The target was a probable nicotinate-nucleotide adenylyltransferase from Thermodesulfobacteriaceae. The site lay mostly on its helices, extending onto a strand and a loop, and mixed hydrophobic side chains with charged ones.

Target sequence: MDKSELKKFGILGGTFDPPHLAHLRIAEEVRENWELDKVFFIPAGIPPHKKEGSFSSFEDRLQMVKLAIEGNPYFEVLDIERVIIPSYTLKTLQRLKEIYPESEKYLIIGWDSFCEFETWWNYEEFLDYTNIIVVPRGIKDWDSALGYFHNKIRELWKDNDKALKKVFFGKTTLFDISSTLIRKLVSQKRSIRYLVPEKVYWYIKEKGLYR

The starting binder was a 64-residue minibinder with two helices joined by a loop: RRRNDRDDEADEAIYRYYLSRLNRLVSSPGYRREDGRRAYQRLLYAYLDMYDRWEERRRRRRRR

Predicted structure:
């Protein structure tokens, strides 16, 4: 694939333990609404402060994302965080700039991540590498969300005019599905069908994940 | 004072009106298109101007 063919792409990071339909719905709506050529799913490496064996291996999570996005020509999974701790999203963005120097990039994050964005390593530099789309997953007070959103943008970045043009509120369909719920259901021997794509369901079952 | 209270209420009503408009725009089908997002952006600057005026007046009242 010619790298120069990608003009605009989205970046959806996460542990994906497992990936589920809420991840896919968010990615598809953002892709459509921002007319992205591709959305890259980027599984996190080893999360910090996790007990050894407290999460599925990188290879299992990577394979589940491959299965989850199968058949969608706009979705692709990248393994570039295999050895990178998720707290270094900026390093992933720097790597993507090396690979796709001319592409417009759109980092897709949830509301909770946005509210704590000042805790991200070198958060001030993010807008040099990407636009940001904040999806409403995690909003509790809808009446005050947009006011808070725009004020937070001005607090996070000194160049307010630039930031207000590069950080977007991306209203999307929300499914009340989380990886934590799915892992809990499996441990209770309950069905997770229709919370994950069918091939992910069989992968979890065949590998004995989350038991 | 009553006059200051009316100015505060008027400023709050104005920025809340703009915020209400922003909420409707972000939920509308037009927001999916670039021209709708540009319309949102223009209204956003009006909202921020009015919110900043309200917030500054509120700070002055607290210092008194």
């Amino acid at each position: 694939m010619d790298k120069s063919e990608l003009k605009k792409f989205g970046i959806l990071g996460g542990t994906f333990d497992p990936p589920h339909l809420a991840h896919l719905r968010i990615a598809e709506e953002v892709r459509e609404n921002w007319e992205l050529d591709k959305v890259f799913f980027i599984p996190a490496g080893i999360p910090p402060h996790k007990k050894e064996g407290s999460f599925s291996s990188f290879e299992d999570r990577l394979q589940m994302v491959k299965l989850a996005i199968e058949g969608n020509p706009y979705f692709e999974v990248l393994d570039i965080e295999r050895v990178i701790i998720p707290s270094y999203t900026l390093k992933t963005l720097q790597r993507l700039k090396e690979i796709y120097p001319e592409s417009e990039k759109y980092l897709i994050i949830g509301w909770d991540s946005f509210c704590e964005f000042e805790t991200w390593w070198n958060y001030e530099e993010f807008l040099d590498y990407t636009n940001i789309i904040v999806v409403p997953r995690g909003i509790k007070d809808w009446d005050s969300a947009l006011g808070y959103f725009h004020n937070k943008i001005r607090e996070l970045w000194k160049d307010n005019d630039k930031a207000l043009k590069k950080v977007f509120f991306g209203k999307t369909t929300l499914f009340d599905i989380s990886s934590t719920l799915i892992r809990k259901l499996v441990s209770q021997k309950r069905s997770i069908r229709y919370l994950v794509p069918e091939k992910v369901y069989w992968y979890i079952k065949e590998k004995g994940l989350y038991r | 004072r009553r006059r200051n209270d009316r100015d505060d209420e008027a400023d709050e009503a104005i920025y809340r009106y703009y915020l209400s408009r922003l909420n409707r725009l972000v939920s509308s089908p037009g927001y999916r298109r670039e021209d709708g997002r540009r319309a949102y952006q223009r209204l956003l600057y009006a909202y921020l101007d009015m919110y900043d005026r309200w917030e500054e007046r509120r700070r002055r009242r607290r210092r008194r």

All structures and binding outcomes here came from a structure prediction model, and none was measured. Each round altered the baseline, meaning the best design up to that point.

The first round made Y40N in the binder's second helix, where Tyr40 had packed against the target's His150 and hydrogen-bonded to it. The result was a large predicted loss, with no reliable binding pose. Asparagine can form hydrogen bonds, but it probably lacked the reach and broad ring needed here.

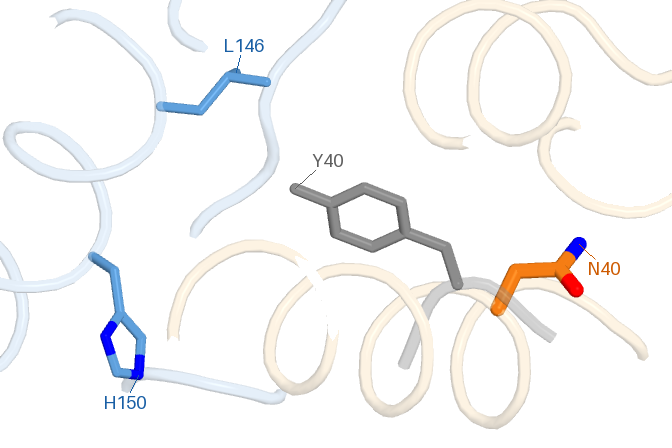
Y40N beside target Leu146 and His150, with the old side chain gray, the new one orange and target residues blue. Dashes in these pictures mark polar contacts in a single prediction; some don't hold up in repeat predictions, and the text doesn't count them.

L48A shortened a leucine on the same helix that had rested on the target's Arg154 and Leu164. A large predicted loss followed, and the binder could not be placed with confidence. A lone methyl group likely left too much of that patch uncovered.

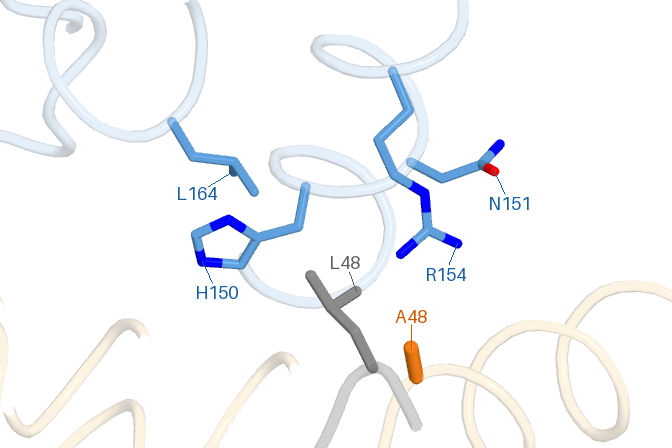
L48A with target His150, Asn151, Arg154 and Leu164.

Round three combined L19Q/R32F/L48Q. The binder's Leu19 had touched target Leu146, its loop residue Arg32 had touched Asn33, and Leu48 had covered Arg154 and Leu164. This was a large predicted loss, without a credible pose. Making two hydrophobic contacts polar may have hurt, though the three replacements could not be separated.

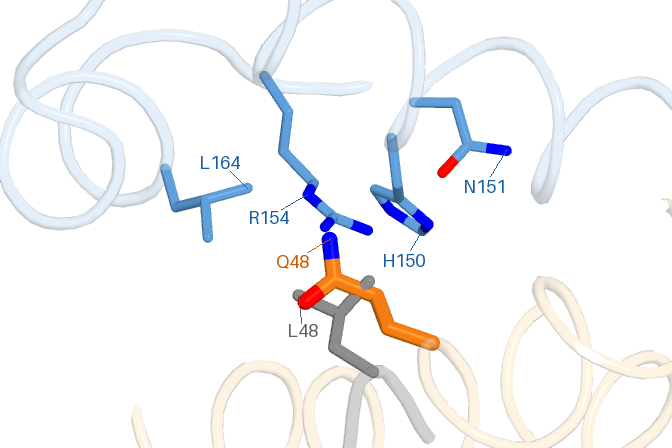
L48Q with target His150, Asn151, Arg154 and Leu164.

L19F/S27Q/R37S changed Leu19 again, along with Ser27, which hydrogen-bonded to target Lys171, and Arg37, which bonded to the backbone of target Asn33 and lay against Trp34. The trio brought a large predicted loss and no dependable complex. Crowding by the larger side chains and the removal of arginine's reach were both plausible causes.

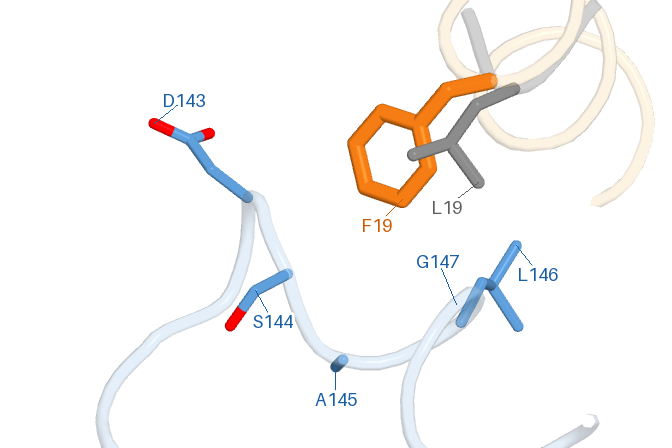
L19F laid onto the baseline pose, near target Asp143, Leu146 and Gly147.

V26I added one carbon to a first-helix valine nestled against the target's Leu146 and Phe169. It produced a predicted loss, and the pose became uncertain. Since the side chain stayed hydrophobic, the likely problem was limited room.

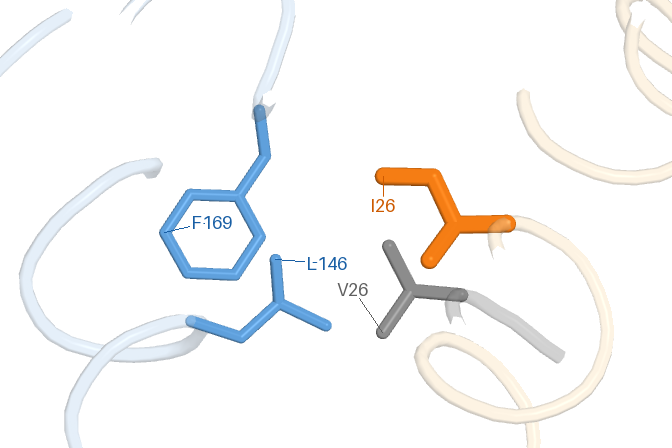
V26I with target Leu146 and Phe169.

Next came L22F/Y45R/L48S. The binder's Leu22 had only grazed target Leu146, and Tyr45 had brushed Asp161, Leu164 and Lys165, while Leu48 was seated on Arg154 and Leu164. The predicted loss was large, with no convincing placement. A small residue at position 48 was a reasonable suspect, given the alanine result.

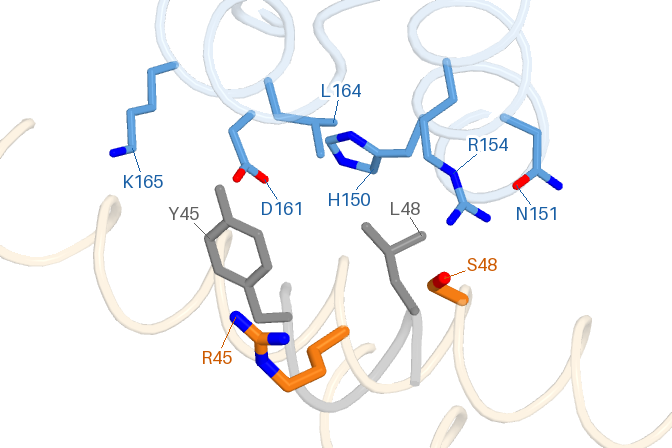
Y45R and L48S laid onto the baseline pose, near target Arg154, Asp161, Leu164 and Lys165.

N23R/Q41R put an arginine on each helix. Asn23 had lain against target Leu146, and Gln41 had made only glancing contact with Leu164 and Lys165. The pair gave a predicted gain and became the baseline. Arg23 kept the Leu146 contact and added a hydrogen bond to the backbone of target Asp143, while Arg41 packed along Lys165. Longer side chains apparently spanned gaps, though neither was tested alone.

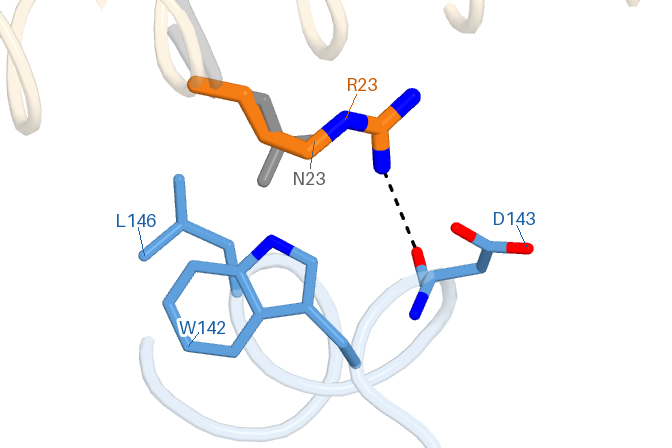
N23R with target Trp142, Asp143 and Leu146.

L44V trimmed a binder leucine that pressed on target His150. This was a predicted gain and was carried forward. Val44 still touched His150, and contacts appeared elsewhere: binder Leu19 met target Asp143, Arg23 met Trp142, and Tyr47 met Gly147, although Arg23 gave up its backbone hydrogen bond. The smaller side chain may have let the helices settle more snugly.

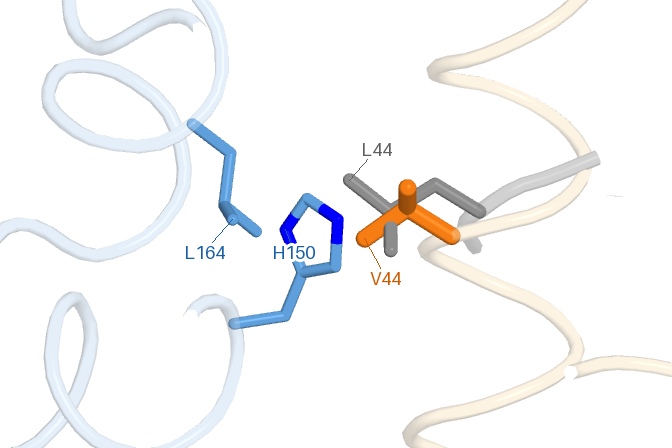
L44V with target His150 and Leu164.

Round nine tried S27M/R37M/Y45H. Ser27 had bonded to target Lys171, Arg37 had bonded to the Asn33 backbone while touching Trp34 and Phe168, and Tyr45 now rested on Leu164. A large predicted loss left the binder without a settled position. The methionines could not reproduce either hydrogen bond, which may have contributed.

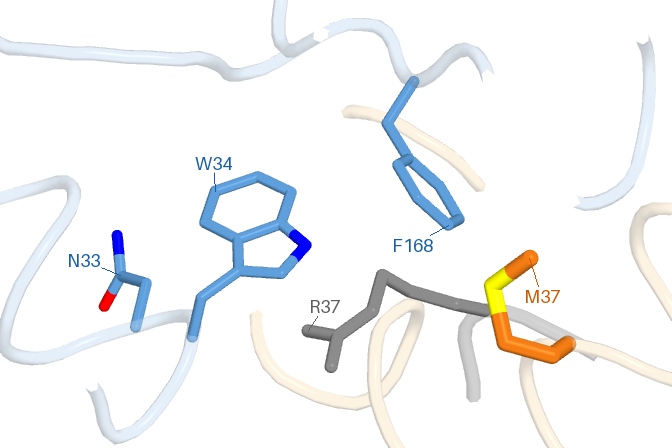
R37M with target Asn33, Trp34 and Phe168.

Y47F/L48Y altered two neighbors in the binder: Tyr47, which lay over target Gly147, and Leu48, which now contacted His150, Arg154 and Leu164. The outcome was a large predicted loss with no trustworthy pose. Either the missing hydroxyl at 47 or the added bulk at 48 could have been responsible.

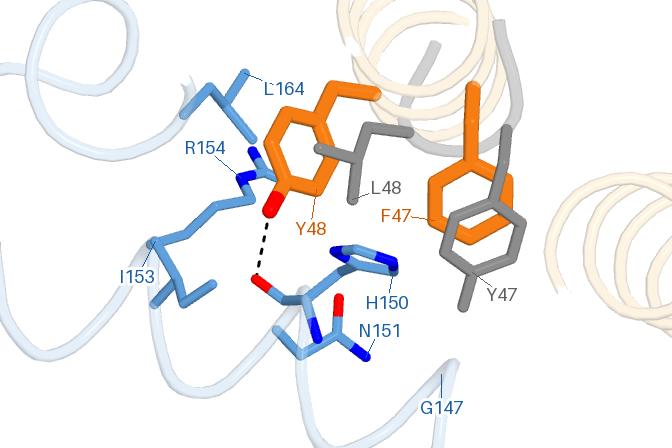
Y47F and L48Y with target Gly147, His150, Asn151, Arg154 and Leu164.

L22M/Y45R/L48Y revisited the binder's Leu22, which skimmed target Leu146 and His150, Tyr45 on Leu164, and Leu48 on His150, Arg154 and Leu164. Together they yielded a predicted gain and formed the new baseline. Met22 packed on target Leu146, and Arg45 formed a salt bridge with Asp161 while retaining Leu164. Tyr48 kept the leucine's partners, reached Asn160 and hydrogen-bonded to the His150 backbone. Binder Val44 also picked up target Leu164 and Tyr47 picked up Asn151, while the recent Asp143 and Trp142 packing disappeared.

Both Y45R and L48Y had appeared in losing combinations, so their value evidently depended on the accompanying replacements. The contrast with round ten suggested that the hydroxyl of binder Tyr47 mattered, without proving it.

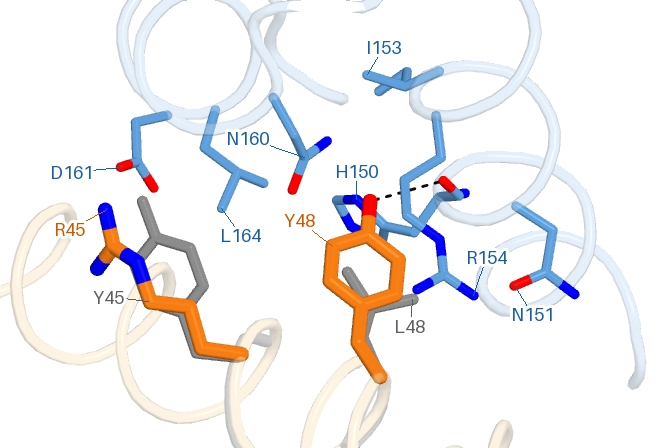
L48Y and Y45R with target His150, Arg154, Asn160, Asp161 and Leu164.

S27G removed the binder hydroxyl that bonded to target Lys171, and the model returned a predicted loss. Gly27 scarcely reached the lysine, and binder Tyr47 slipped off target Gly147. New contacts from Leu19 to target Asp143 and Met22 to His150 did not compensate. The missing bond and glycine's tendency to loosen helices were both likely factors.

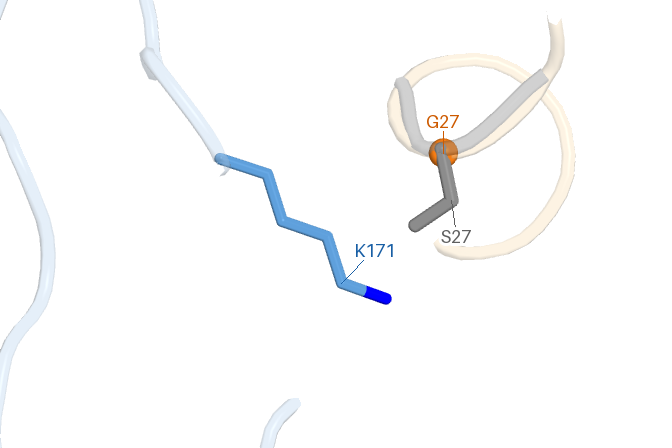
S27G with target Lys171.

In R24E/R32T/R64Q, only Arg32 had a steady target partner, packing against Asn33 and hydrogen-bonding to it. There was a large predicted loss and no well-defined complex. Threonine may have been too short, but the binder also shed three positive charges at once.

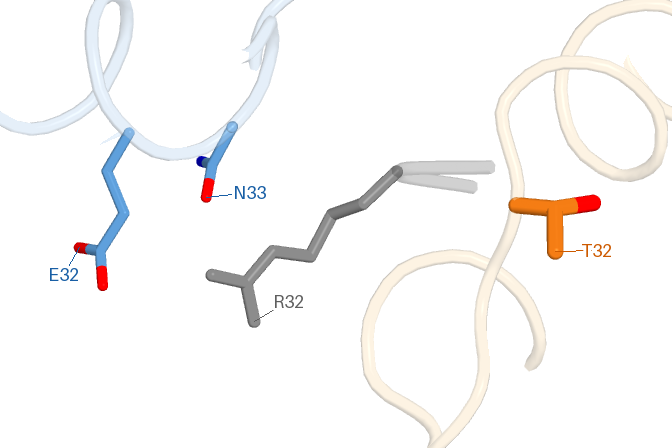
R32T laid onto the baseline pose, near target Glu32 and Asn33.

V26L/Y40L put leucine in place of Val26, which touched target Phe169, and Tyr40, the hydrogen-bonding partner of target His150. A large predicted loss resulted, and no pose was dependable. This agreed with the earlier single replacements, which suggested tight space at 26 and a preference for tyrosine at 40.

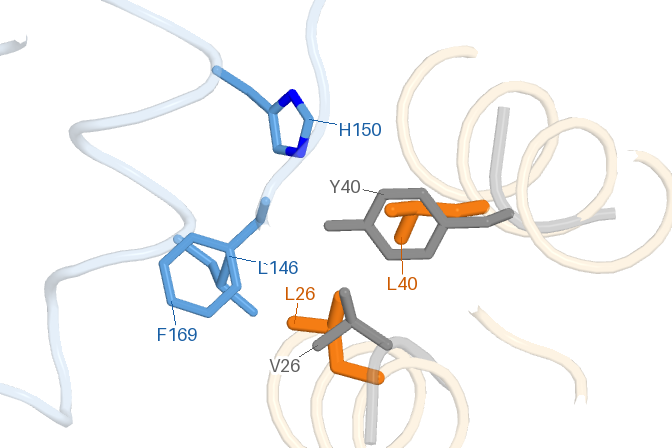
V26L and Y40L laid onto the baseline pose, near target Leu146, His150 and Phe169.

N4T/R32T paired a change at Asn4, which had no lasting target contact, with removal of the arginine bonded to target Asn33. Again the predicted loss was large and the placement unreliable. The shared R32T pointed toward the loop arginine, although that replacement was never made alone.

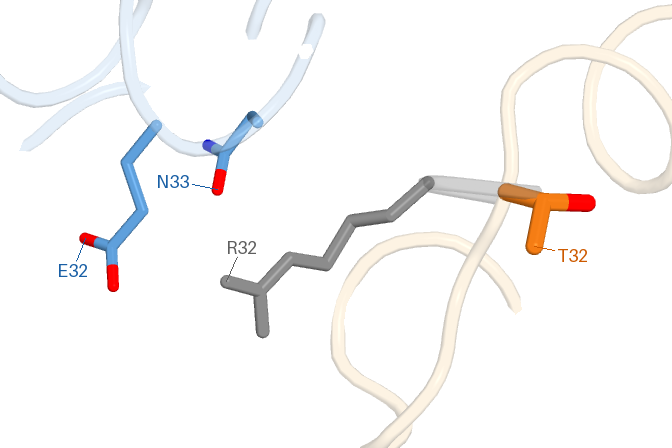
R32T laid onto the baseline pose, beside target Glu32 and Asn33.

R23N/S27D/Y48F changed three polar contacts. Binder Arg23 by now formed a salt bridge with target Asp143 beside its Leu146 contact, Ser27 bonded to Lys171, and Tyr48 bonded to the His150 backbone. The combination was a predicted loss. Asp27 made a salt bridge with Lys171, but Asn23 kept only Leu146, and Phe48 lost both the backbone bond and Asn160. One new charge pair apparently did not repay what was removed.

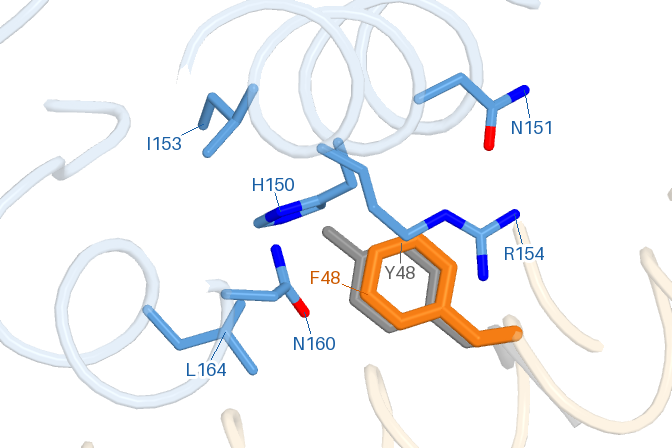
Y48F with target His150, Arg154, Asn160 and Leu164.

Y17E/D49A replaced one residue on each binder helix, neither in regular contact with the target. It caused a large predicted loss, with no believable pose. The contacts did not explain this, though an effect on the binder's own fold was possible.

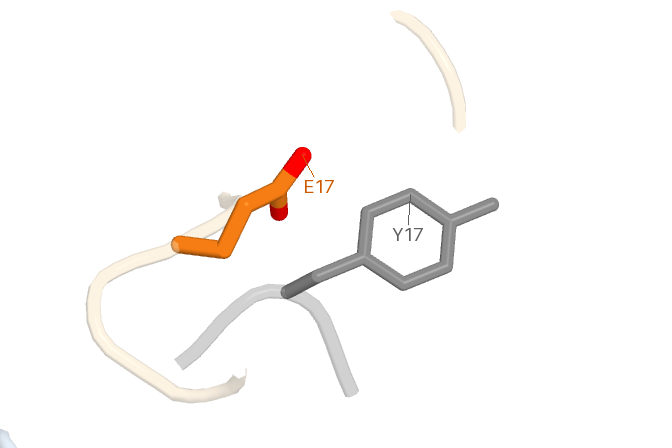
Y17E laid onto the baseline pose, with no target residue close enough to be drawn.

The best design was the baseline from round eleven, carrying L22M/N23R/Q41R/L44V/Y45R/L48Y. It represented a large predicted gain over the start and had a confidently modelled interface.

Final sequence: RRRNDRDDEADEAIYRYYLSRMRRLVSSPGYRREDGRRAYRRLVRAYYDMYDRWEERRRRRRRR

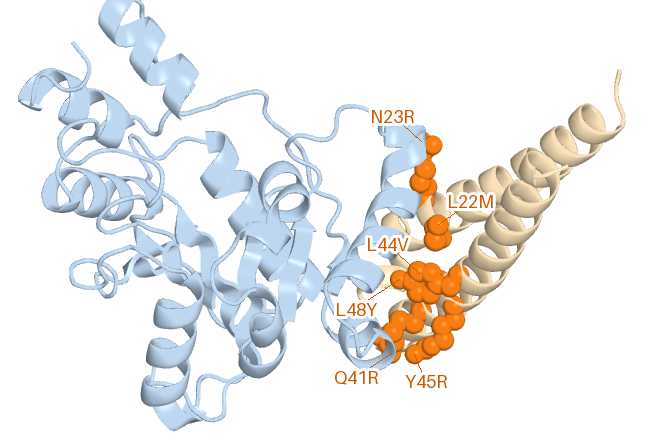
The final complex, with the target pale blue, the binder pale orange and side chains that differ from the start as orange spheres.

Overall, the predictions favored a second helix fitted around the target's His150 and Leu164, with tyrosine at binder position 40, compact valine at 44 and a large side chain at 48. In the best design that was a tyrosine bonded to the target backbone, next to Tyr47, which bonded to target Gly147 and Asn151. On the first helix, they favored Met22 against target Leu146, valine at 26 against Phe169, and serine at 27 for Lys171.

Around this core, the favored design paired binder Arg23 with target Asp143, Arg45 with Asp161, and Asp52 with Arg154. Its Arg32, Arg37 and Arg41 reached target Asn33, Phe168 and Lys165, respectively, though the evidence for these arginines came from combined replacements. The predictions argued against shrinking position 48, enlarging 26, replacing Tyr40, removing the side chain at 27, or assuming that residues outside the interface could be changed freely.